# Antibody mutations against a cold-shock domain protein

The target was a cold-shock DNA-binding domain protein from the Bacteroidota/Chlorobiota group, and the binder was an antibody Fv.

Target sequence: MAARRGVVKWFDAKKGYGFIIHPEGGADIFVHYSQIISERRFKTLRTGQIVEFELHEGPKGLHARNVVPLDEVQRKAASGERTPRQQQSHSLSRS

Starting heavy and light chains: VH: EVQLQQSGPELVKPGASVKMSCKASGYTFADYIMHWVKQKPGQGLEWIGYIVISYGRAKYNEKFKGKATLTSDKSSSTAYMELSSLTSEDSAVYYCARGFAFAYWGQGTLVTVSA VL: DIVMTQSPATLSVTPGDRVSLSCRASQSIGNQLHWYRQKSHESPRLLIKYASQRLSGIPSRFSGSGSGSDFTLSINSVEPEDVGVYYCQNALVSPITFGSGTKLEIK

Backbone model:
Amino acid sequence: MAARRGVVKWFDAKKGYGFIIHPEGGADIFVHYSQIISERRFKTLRTGQIVEFELHEGPKGLHARNVVPLDEVQRKAASGERTPRQQQSHSLSRS
Amino acid sequence: EVQLQQSGPELVKPGASVKMSCKASGYTFADYIMHWVKQKPGQGLEWIGYIVISYGRAKYNEKFKGKATLTSDKSSSTAYMELSSLTSEDSAVYYCARGFAFAYWGQGTLVTVSA
Amino acid sequence: DIVMTQSPATLSVTPGDRVSLSCRASQSIGNQLHWYRQKSHESPRLLIKYASQRLSGIPSRFSGSGSGSDFTLSINSVEPEDVGVYYCQNALVSPITFGSGTKLEIK
């Protein structure tokens, strides 16, 4: 499986999940905090942050594994406010 | 002004190792990843890997695993690449480049491996 | 690995000509394609990111188009300073890969 690069659409640090904008124009890609590779105790992502990840398809839709924050944040997305988020129950059933 | 200043040229013998540096200025060093790129004389560009400065994780092109080692020192705002077990195939210019779309490049470090 | 194929290998033109440089990916990469120019004895310079987004400071005569696997860099009216080798880059999938380049020369 080849790693892909994408941009975080939003991530809810309290709920521990969010989405990555599909780099090829498909459906949004679910990301759970447990897949974030980081030395921080509280693993989170920022809106607009560039990440590298493995794209997987499960019964609940697309999800990301081994998500590496690349630290760079796209300017427009970085200044955007956090939008309301819905919990994606499909990907949570896999974890 | 963002600048990436690389260490000077290296003339080395086969079998030796070399460690080169890329000193960053004009931005917060830990906010961006650093890529490394190889270019043999008169040839194209080959991606070596990157290091995430904020937490020290490196990722390598499979071709360079065991050849290149990427590290950094946040206190000096400097990224490093070490090349081991040098052969003539390692003679090239090596660039550091910042960020996702490689908007900023160092000036390159020439490595010449000769017996 | 995604193979990036550039054509032509060399392009010799007269100042003022409109030119198009082709880049083809061996599989779809969406819009995750960047263009660089490298002048002799210099580092590469990023011109276009995400297939069509020109960087600040890059002259408007440069434009990028395409998506998926077929991409074009256009220069509306070539100037002598545009001499160099142009590289396209897959930015979607690791390993990052570059095309072999198109050398642009002025007659």
């Amino acid at each position: 499986m080849a790693a892909r690069r994408g941009v975080v659409k939003w991530f809810d640090a309290k709920k521990g999940y969010g989405f990555i904008i599909h780099p090829e124009g498909g459906a949004d890609i679910f990301v759970h905090y447990s897949q974030i590779i980081s030395e921080r105790r509280f693993k989170t992502l920022r809106t607009g942050q560039i990440v590298e990840f493995e794209l997987h398809e499960g019964p609940k839709g697309l999800h990301a594994r081994n998500v590496v924050p690349l630290d760079e944040v796209q300017r427009k997305a970085a200044s955007g406010e956090r939008t309301p988020r819905q919990q994606q129950s499909h990907s949570l059933s896999r974890s | 002004e963002v600048q990436l200043q690389q260490s000077g040229p290296e003339l080395v013998k086969p079998g030796a190792s070399v460690k080169m540096s890329c000193k960053a200025s004009g931005y917060t060093f830990a906010d961006y990843i650093m890529h490394w790129v190889k270019q043999k004389p008169g040839q194209g560009l080959e991606w070596i890997g990157y290091i995430v400065i904020s937490y020290g994780r490196a990722k390598y092109n499979e071709k360079f695993k065991g050849k290149a080692t990427l590290t950094s020192d946040k206190s000096s705002s400097t990224a490093y690449m070490e090349l081991s077990s040098l052969t003539s195939e390692d003679s090239a210019v090596y660039y550091c480049a910042r960020g996702f779309a490689f908007a900023y490049w160092g000036q390159g470090t020439l490595v010449t491996v000769s017996a | 690995d995604i193979v990036m194929t550039q054509s032509p290998a060399t392009l010799s033109v007269t100042p003022g000509d409109r030119v198009s440089l082709s880049c083809r990916a061996s599989q779809s990469i969406g819009n995750q394609l960047h263009w660089y120019r490298q002048k002799s004895h210099e580092s590469p310079r990023l011109l276009i990111k995400y297939a069509s987004q020109r960087l600040s400071g890059i002259p408007s005569r440069f434009s990028g188009s395409g998506s998926g696997s077929d991409f074009t860099l256009s220069i509306n009216s070539v100037e002598p300073e545009d001499v160099g080798v142009y590289y396209c880059q897959n930015a979607l999938v690791s390993p990052i890969t570059f095309g072999s380049g198109t050398k642009l020369e002025i007659k």

The target's site combined strand residues (Arg4 to Val7, Ile50, Glu52, Val68, Pro69) with loop residues (Ala2, Ala3, Pro23, Glu24, Ile37 to Glu39, Leu70 to Glu72, Gln74). Numbering runs sequentially along each chain and follows no antibody scheme. Every structure, and every gain, loss or neutral effect, was computed rather than measured.

## Trial 1

Mutating heavy-chain isoleucine 33 to tyrosine and serine 54 to aspartate was a large predicted loss for binding. In CDR-H1, Ile33 had packed against target Leu70, while Ser54 in CDR-H2 had hydrogen-bonded to target Asp71. The variant had no reliable pose, so crowding by tyrosine and repulsion between aspartates were only possible causes.

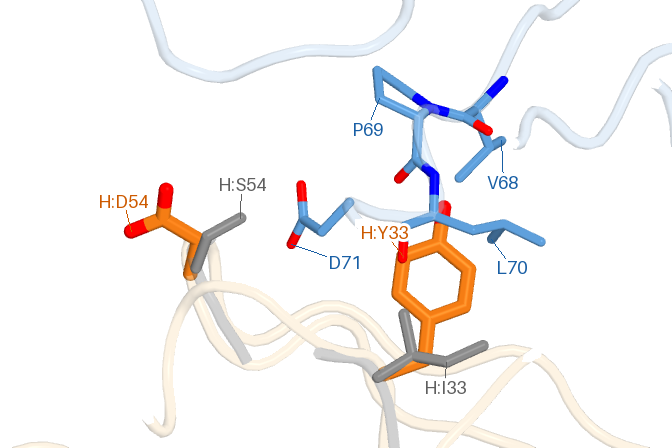
Heavy-chain Tyr33 and Asp54 overlaid on the earlier pose near target Leu70 and Asp71, with old side chains gray, new ones orange and target residues blue. Throughout, dashed lines are the polar contacts of just the one model drawn; the text counts only contacts that most of the models share.

## Trial 2

The predicted effect of heavy-chain tyrosine 55 to phenylalanine with light-chain serine 28 to glycine was detrimental. Tyr55 had hydrogen-bonded to the target backbone at Ile37 and Pro69 and rested against Glu39; Ser28 had only grazed target Glu24. Both mutations removed a hydroxyl, but with the pose uncertain, neither could be singled out.

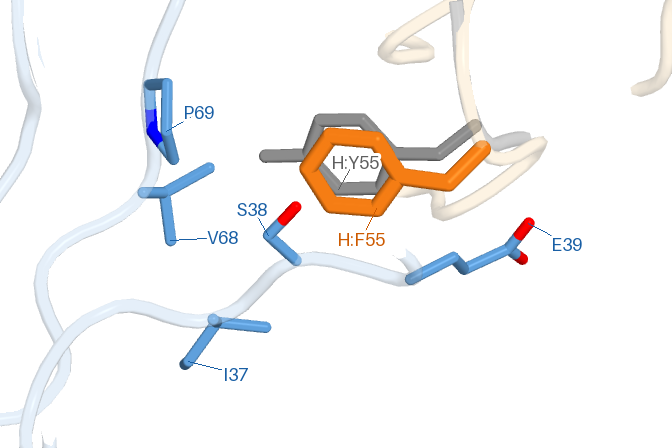
Heavy-chain Phe55 overlaid on the earlier pose near target Ile37, Glu39 and Pro69.

## Trial 3

With light-chain leucine 92 to proline, modelled binding seemed far weaker than for the best design so far. This CDR-L3 leucine had packed against target Pro23 and Glu24 and formed a backbone-to-backbone hydrogen bond with Arg5. No dependable pose emerged. Proline has no backbone hydrogen to donate and restricts the loop, which may have disrupted that pairing.

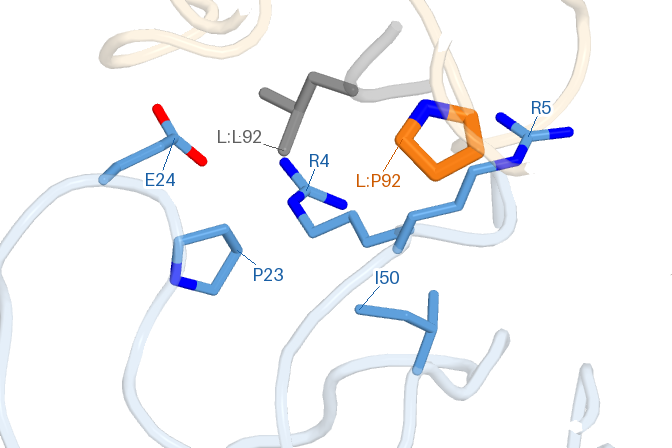
Light-chain Pro92 overlaid on the earlier pose near target Arg5, Pro23 and Glu24.

## Trial 4

According to the prediction, heavy-chain tyrosine 55 to aspartate with light-chain leucine 92 to threonine made binding much worse. The variant could not be placed reliably. Aspartate may have been repelled by target Glu39, and the shorter threonine may have covered target Pro23 poorly.

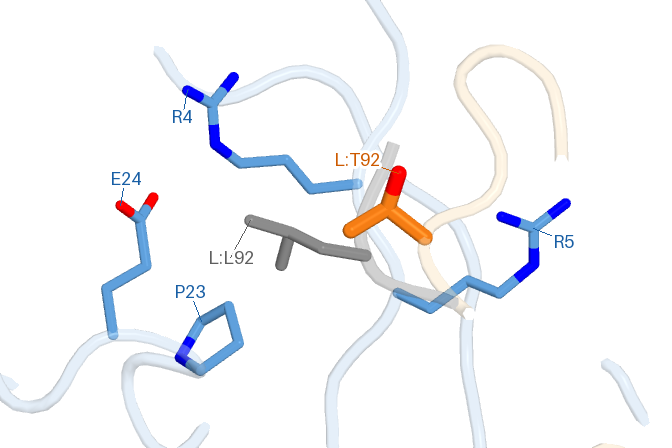
Light-chain Thr92 overlaid on the earlier pose near target Arg5, Pro23 and Glu24.

## Trial 5

Light-chain glycine 30 to tyrosine was a large computed loss for binding. The CDR-L1 glycine had just brushed target Pro23, and the variant's pose was uncertain. There was perhaps no room for a ring.

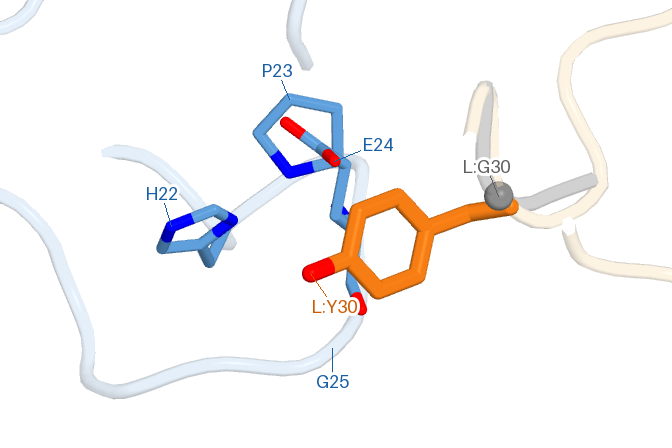
Light-chain Tyr30 overlaid on the earlier pose near target His22 to Gly25.

## Trial 6

The expected effect of light-chain valine 93 to tryptophan was strongly detrimental. Valine had lightly touched the target from Ala2 to Arg5. No trustworthy pose resulted; the bulky indole may have disturbed the backbone pairing on either side of it in CDR-L3.

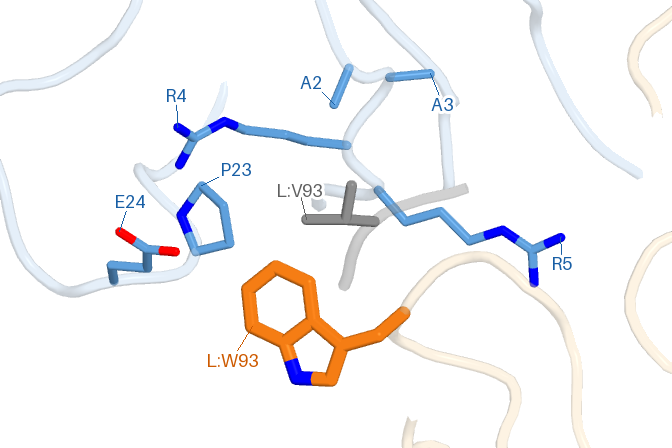
Light-chain valine 93 to tryptophan near target Ala2 to Arg5.

## Trial 7

With heavy-chain phenylalanine 100 to valine, predicted binding seemed stronger than for the best design so far, and the mutation was kept. In CDR-H3, phenylalanine had packed against target Arg5 and Ile50, its backbone hydrogen-bonding to Glu72. Valine kept that bond, added a backbone bond to Arg5, and packed against Ile50 and Leu70.

The pose shifted, and light-chain Tyr50 lost its hydrogen bond to target Gln74. The smaller hydrophobic side chain probably let the loop settle closer.

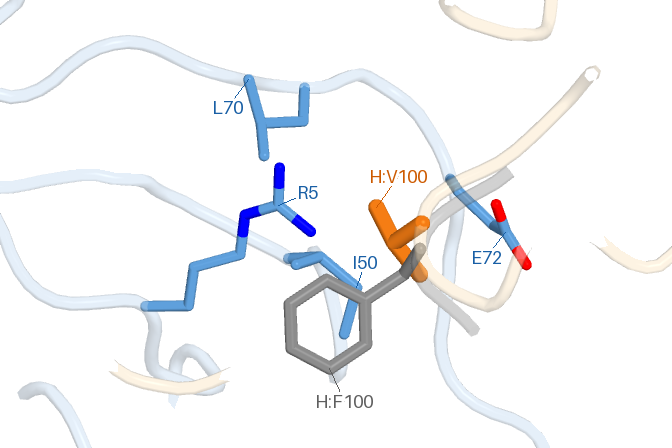
Heavy-chain phenylalanine 100 to valine among target Arg5, Ile50, Leu70 and Glu72.

## Trial 8

Heavy-chain tyrosine 32 to asparagine was predicted to bind worse than the best design so far. Tyrosine had lain against target Glu72, whereas asparagine only skimmed Asp71 and Glu72 in a shifted pose. The ring's broad surface apparently mattered.

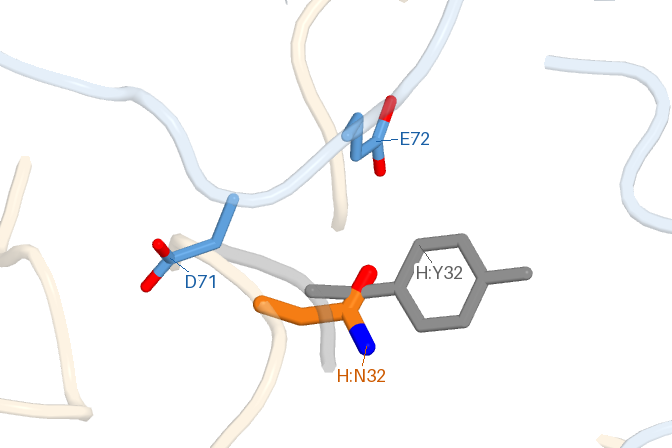
Heavy-chain tyrosine 32 to asparagine beside target Asp71 and Glu72.

## Trial 9

Light-chain glutamine 32 to tryptophan with serine 94 to threonine was a predicted gain for binding, and both were carried forward. Glutamine had scarcely reached target Pro23, but tryptophan spread across Arg5, Gly6, Val7, Pro23 and Ile50. Threonine retained serine's backbone pairing with target Ala3 and traded a hydrogen bond to Glu52 for another to the Ala3 backbone.

As the pose shifted, light-chain Ser28 bonded to target Glu24 and light-chain Leu92 reached target Arg4. Covering a largely nonpolar patch with the indole was a plausible cause, though neither mutation was tested alone.

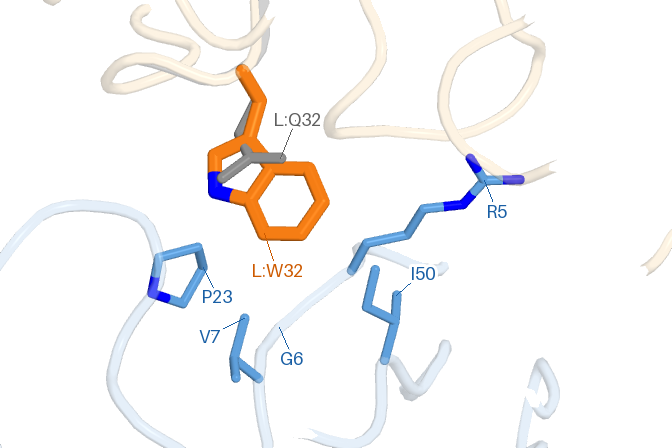
Light-chain glutamine 32 to tryptophan by target Arg5, Val7, Pro23 and Ile50, with the old binder overlaid on the new pose.

## Trial 10

Heavy-chain serine 54 to arginine had no clear predicted effect on affinity and was not kept. It replaced the hydrogen bond to target Asp71 with a positive charge near target Arg40. Heavy-chain Tyr55 swapped its bond to target Pro69 for packing, and heavy-chain Arg57 left target Val68. These contacts did not explain why the change was tolerated.

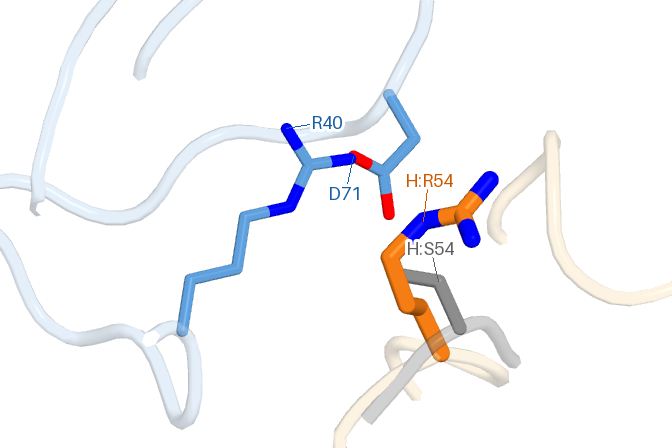
Heavy-chain serine 54 to arginine near target Arg40 and Asp71.

## Trial 11

With heavy-chain tyrosine 55 to leucine and light-chain valine 93 to leucine, computed binding seemed stronger, making this the best design so far. Leu55 still packed against target Ser38 but gave up tyrosine's contact with Glu39 and bond to Pro69. Leu93 packed against target Arg4, which valine had merely grazed.

Heavy-chain Arg57 lost target Val68, and light-chain Ser28 lost its bond to target Glu24. The contacts left the gain largely unexplained, but the hydroxyl at heavy-chain 55 appeared dispensable.

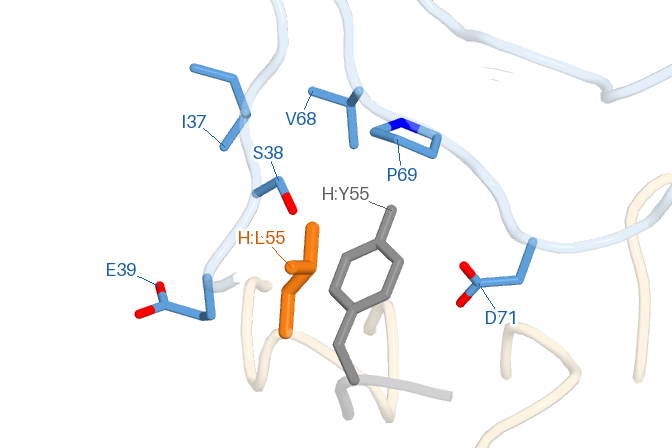
Heavy-chain tyrosine 55 to leucine near target Ser38, Glu39 and Pro69.

## Trial 12

According to the prediction, heavy-chain leucine 55 to proline with tyrosine 104 to phenylalanine bound far worse than the best design so far. Proline contacted target Ile37 and Glu39 instead of Ser38, while neither residue at 104 made lasting contact.

Heavy-chain Ser54 switched its hydrogen bond from target Asp71 to Glu39, with which heavy-chain Lys74 formed a salt bridge. Meanwhile, heavy-chain Lys59 lost its salt bridge to target Glu52, and heavy-chain Tyr50 left target Leu70. Proline may have reshaped CDR-H2, exchanging central contacts for peripheral ones.

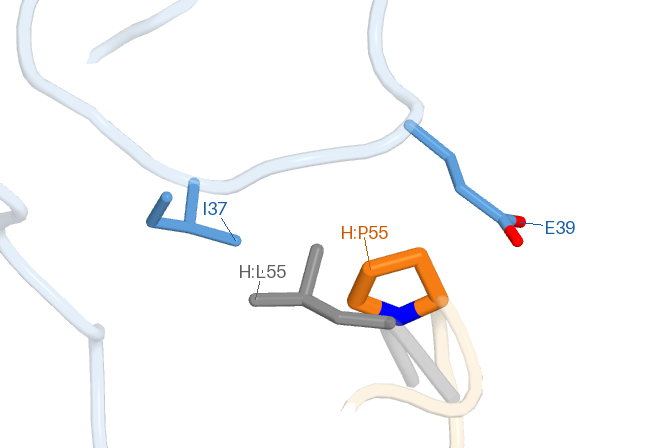
Heavy-chain leucine 55 to proline near target Ile37 and Glu39, with the old binder overlaid on the new pose.

## Trial 13

Heavy-chain glycine 26 to arginine with alanine 30 to proline was binding-neutral in the model and was set aside. Arginine lost glycine's faint touch on target Ser95, and proline, like alanine, only skimmed target Asp71. The pose moved, but both positions seemed peripheral.

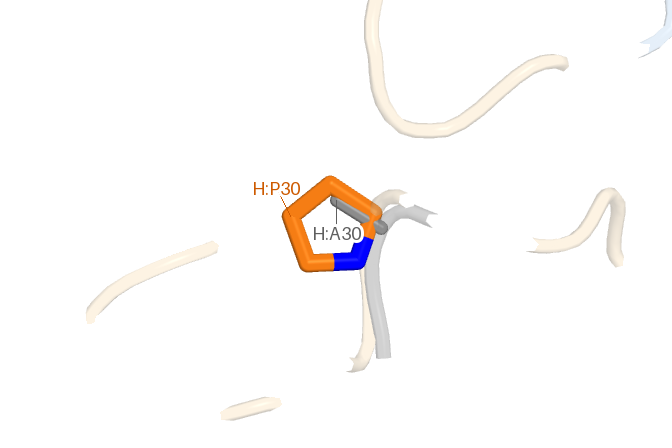
Heavy-chain alanine 30 to proline, with no target residue close enough to draw.

## Trial 14

The predicted effect of heavy-chain tyrosine 104 to aspartate was beneficial, and it was retained. Neither side chain held a persistent target contact, so direct contacts could not explain the gain. The pose shifted, suggesting an indirect effect through CDR-H3.

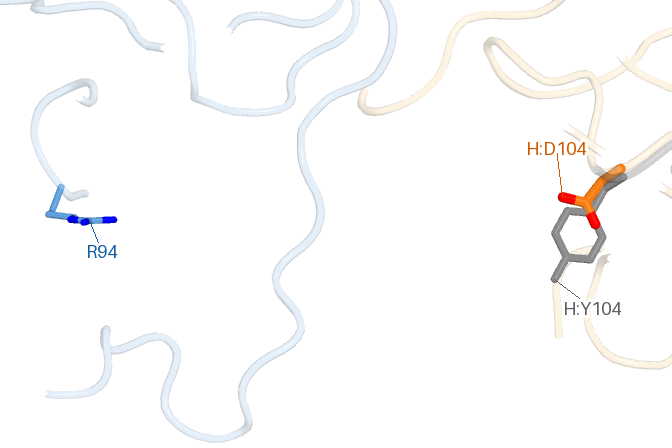
Heavy-chain tyrosine 104 to aspartate, shown with target Arg94.

## Trial 15

With light-chain isoleucine 96 to leucine, expected binding seemed level with the best design so far, which stayed unchanged. Leucine packed against target Arg5, which isoleucine by then only brushed. Either aliphatic shape apparently served.

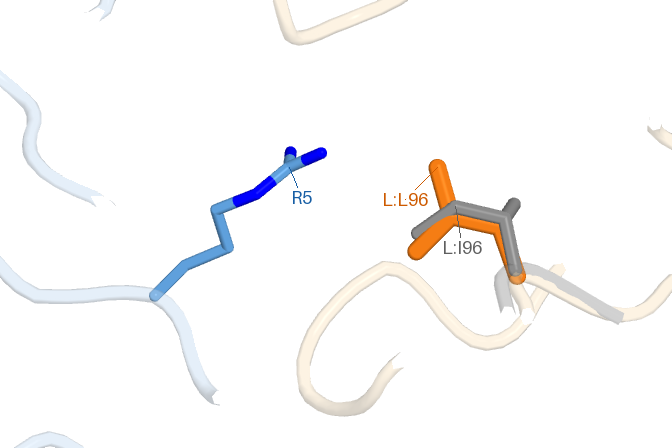
Light-chain isoleucine 96 to leucine beside target Arg5.

## Trial 16

Heavy-chain alanine 30 to threonine with light-chain leucine 93 to valine was predicted to bind about as well as the best design so far, and was not adopted. Neither residue at 30 engaged the target steadily. Valine reduced the packing on target Arg4 to light contact with Ala2 to Arg4, suggesting that leucine's extra reach mattered little.

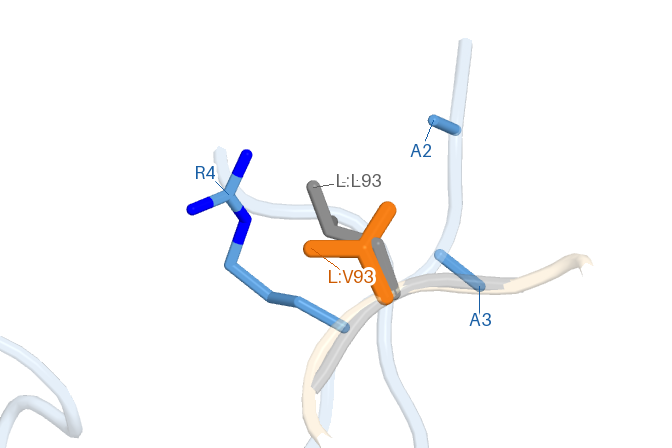
Light-chain leucine 93 to valine near target Ala2, Ala3 and Arg4.

## Trial 17

Heavy-chain aspartate 31 to serine with light-chain leucine 93 to valine was predicted to be binding-neutral and was not kept. Serine preserved aspartate's packing and backbone pairing with target Glu72, and replaced its hydrogen bond to Gln74 with one to Glu72, perhaps an even trade. Valine again loosened the contact with target Arg4.

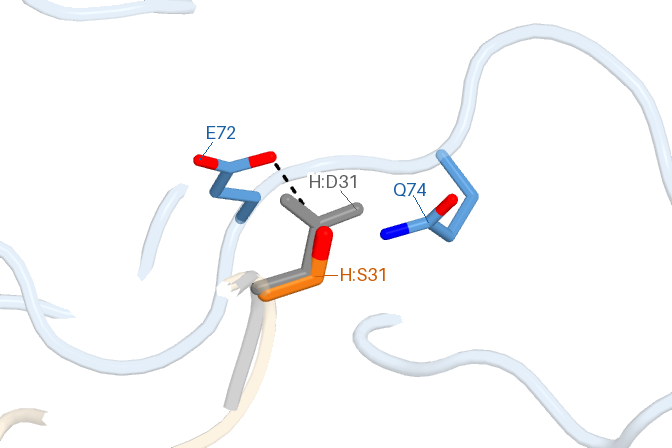
Heavy-chain aspartate 31 to serine near target Glu72 and Gln74, with the old binder overlaid on the new pose.

## Trial 18

For heavy-chain aspartate 31 to serine with arginine 57 to tyrosine, the model showed no clear effect on affinity, and neither was adopted. Here serine lost aspartate's bonds and only grazed target Asp71 and Glu72. Tyrosine kept arginine's packing on target Ile37 and added Val68, while heavy-chain Lys59 stopped packing on target Glu52 and light-chain Trp32 left target Ile50. Gains and losses may have cancelled.

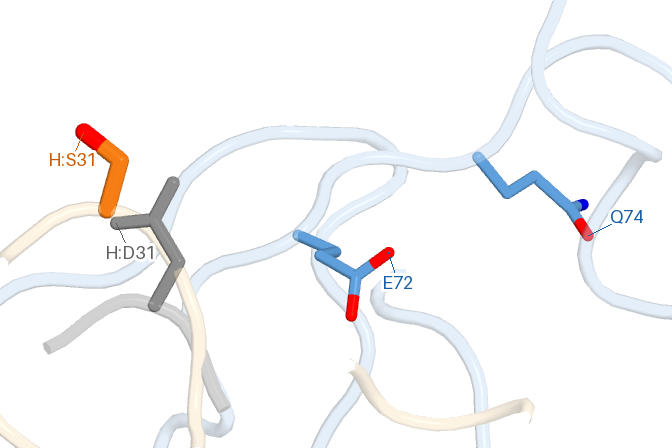
Heavy-chain aspartate 31 to serine near target Glu72 and Gln74.

## The final design

The best design overall came from trial 14. It carried heavy-chain Leu55, Val100 and Asp104 and light-chain Trp32, Leu93 and Thr94. It was predicted to bind far better than the start, with a confidently modelled interface.

Final heavy and light chains: VH: EVQLQQSGPELVKPGASVKMSCKASGYTFADYIMHWVKQKPGQGLEWIGYIVISLGRAKYNEKFKGKATLTSDKSSSTAYMELSSLTSEDSAVYYCARGVAFADWGQGTLVTVSA VL: DIVMTQSPATLSVTPGDRVSLSCRASQSIGNWLHWYRQKSHESPRLLIKYASQRLSGIPSRFSGSGSGSDFTLSINSVEPEDVGVYYCQNALLTPITFGSGTKLEIK

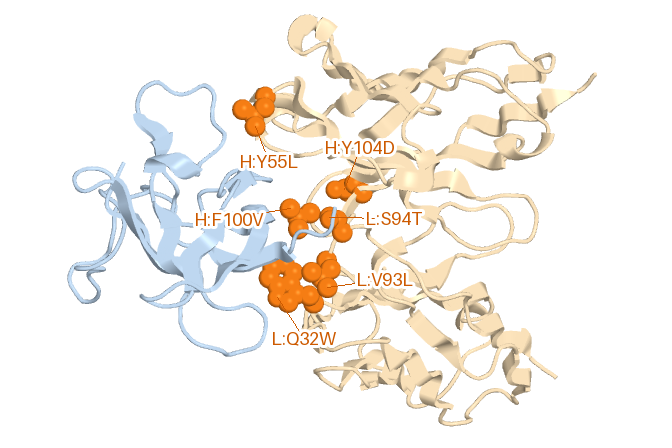
The final complex, with the target pale blue, the binder pale orange and side chains that differ from the start as orange spheres.

## What the target wants

On the light chain, the predictions favored backbone pairing of Leu92 and Thr94 with target Arg5 and Ala3, with valine or leucine between them. The best design also laid a large aromatic at 32 over target Val7, Pro23 and Ile50, although its benefit was never isolated.

On the heavy chain, they favored a compact hydrophobic residue at 100 against target Ile50 and Leu70, a ring at 32 along the Asp71 loop, leucine at 55 (tested only in a pair) and, for unclear reasons, aspartate at 104. Heavy-chain Ile33 and Tyr50 covered target Leu70, and Tyr50 and Lys59 supplied polar partners for target Glu52; these contacts looked worth preserving. Heavy-chain 26, 30, 31 and 57 appeared tolerant.

The predictions disfavored proline at light-chain 92, bulky rings at light-chain 30 and 93, and asparagine at heavy-chain 32. Paired mutations also cautioned against tyrosine at heavy-chain 33, proline or phenylalanine at heavy-chain 55, and aspartate at heavy-chain 54 or 55, near the target's acidic Asp71 and Glu39.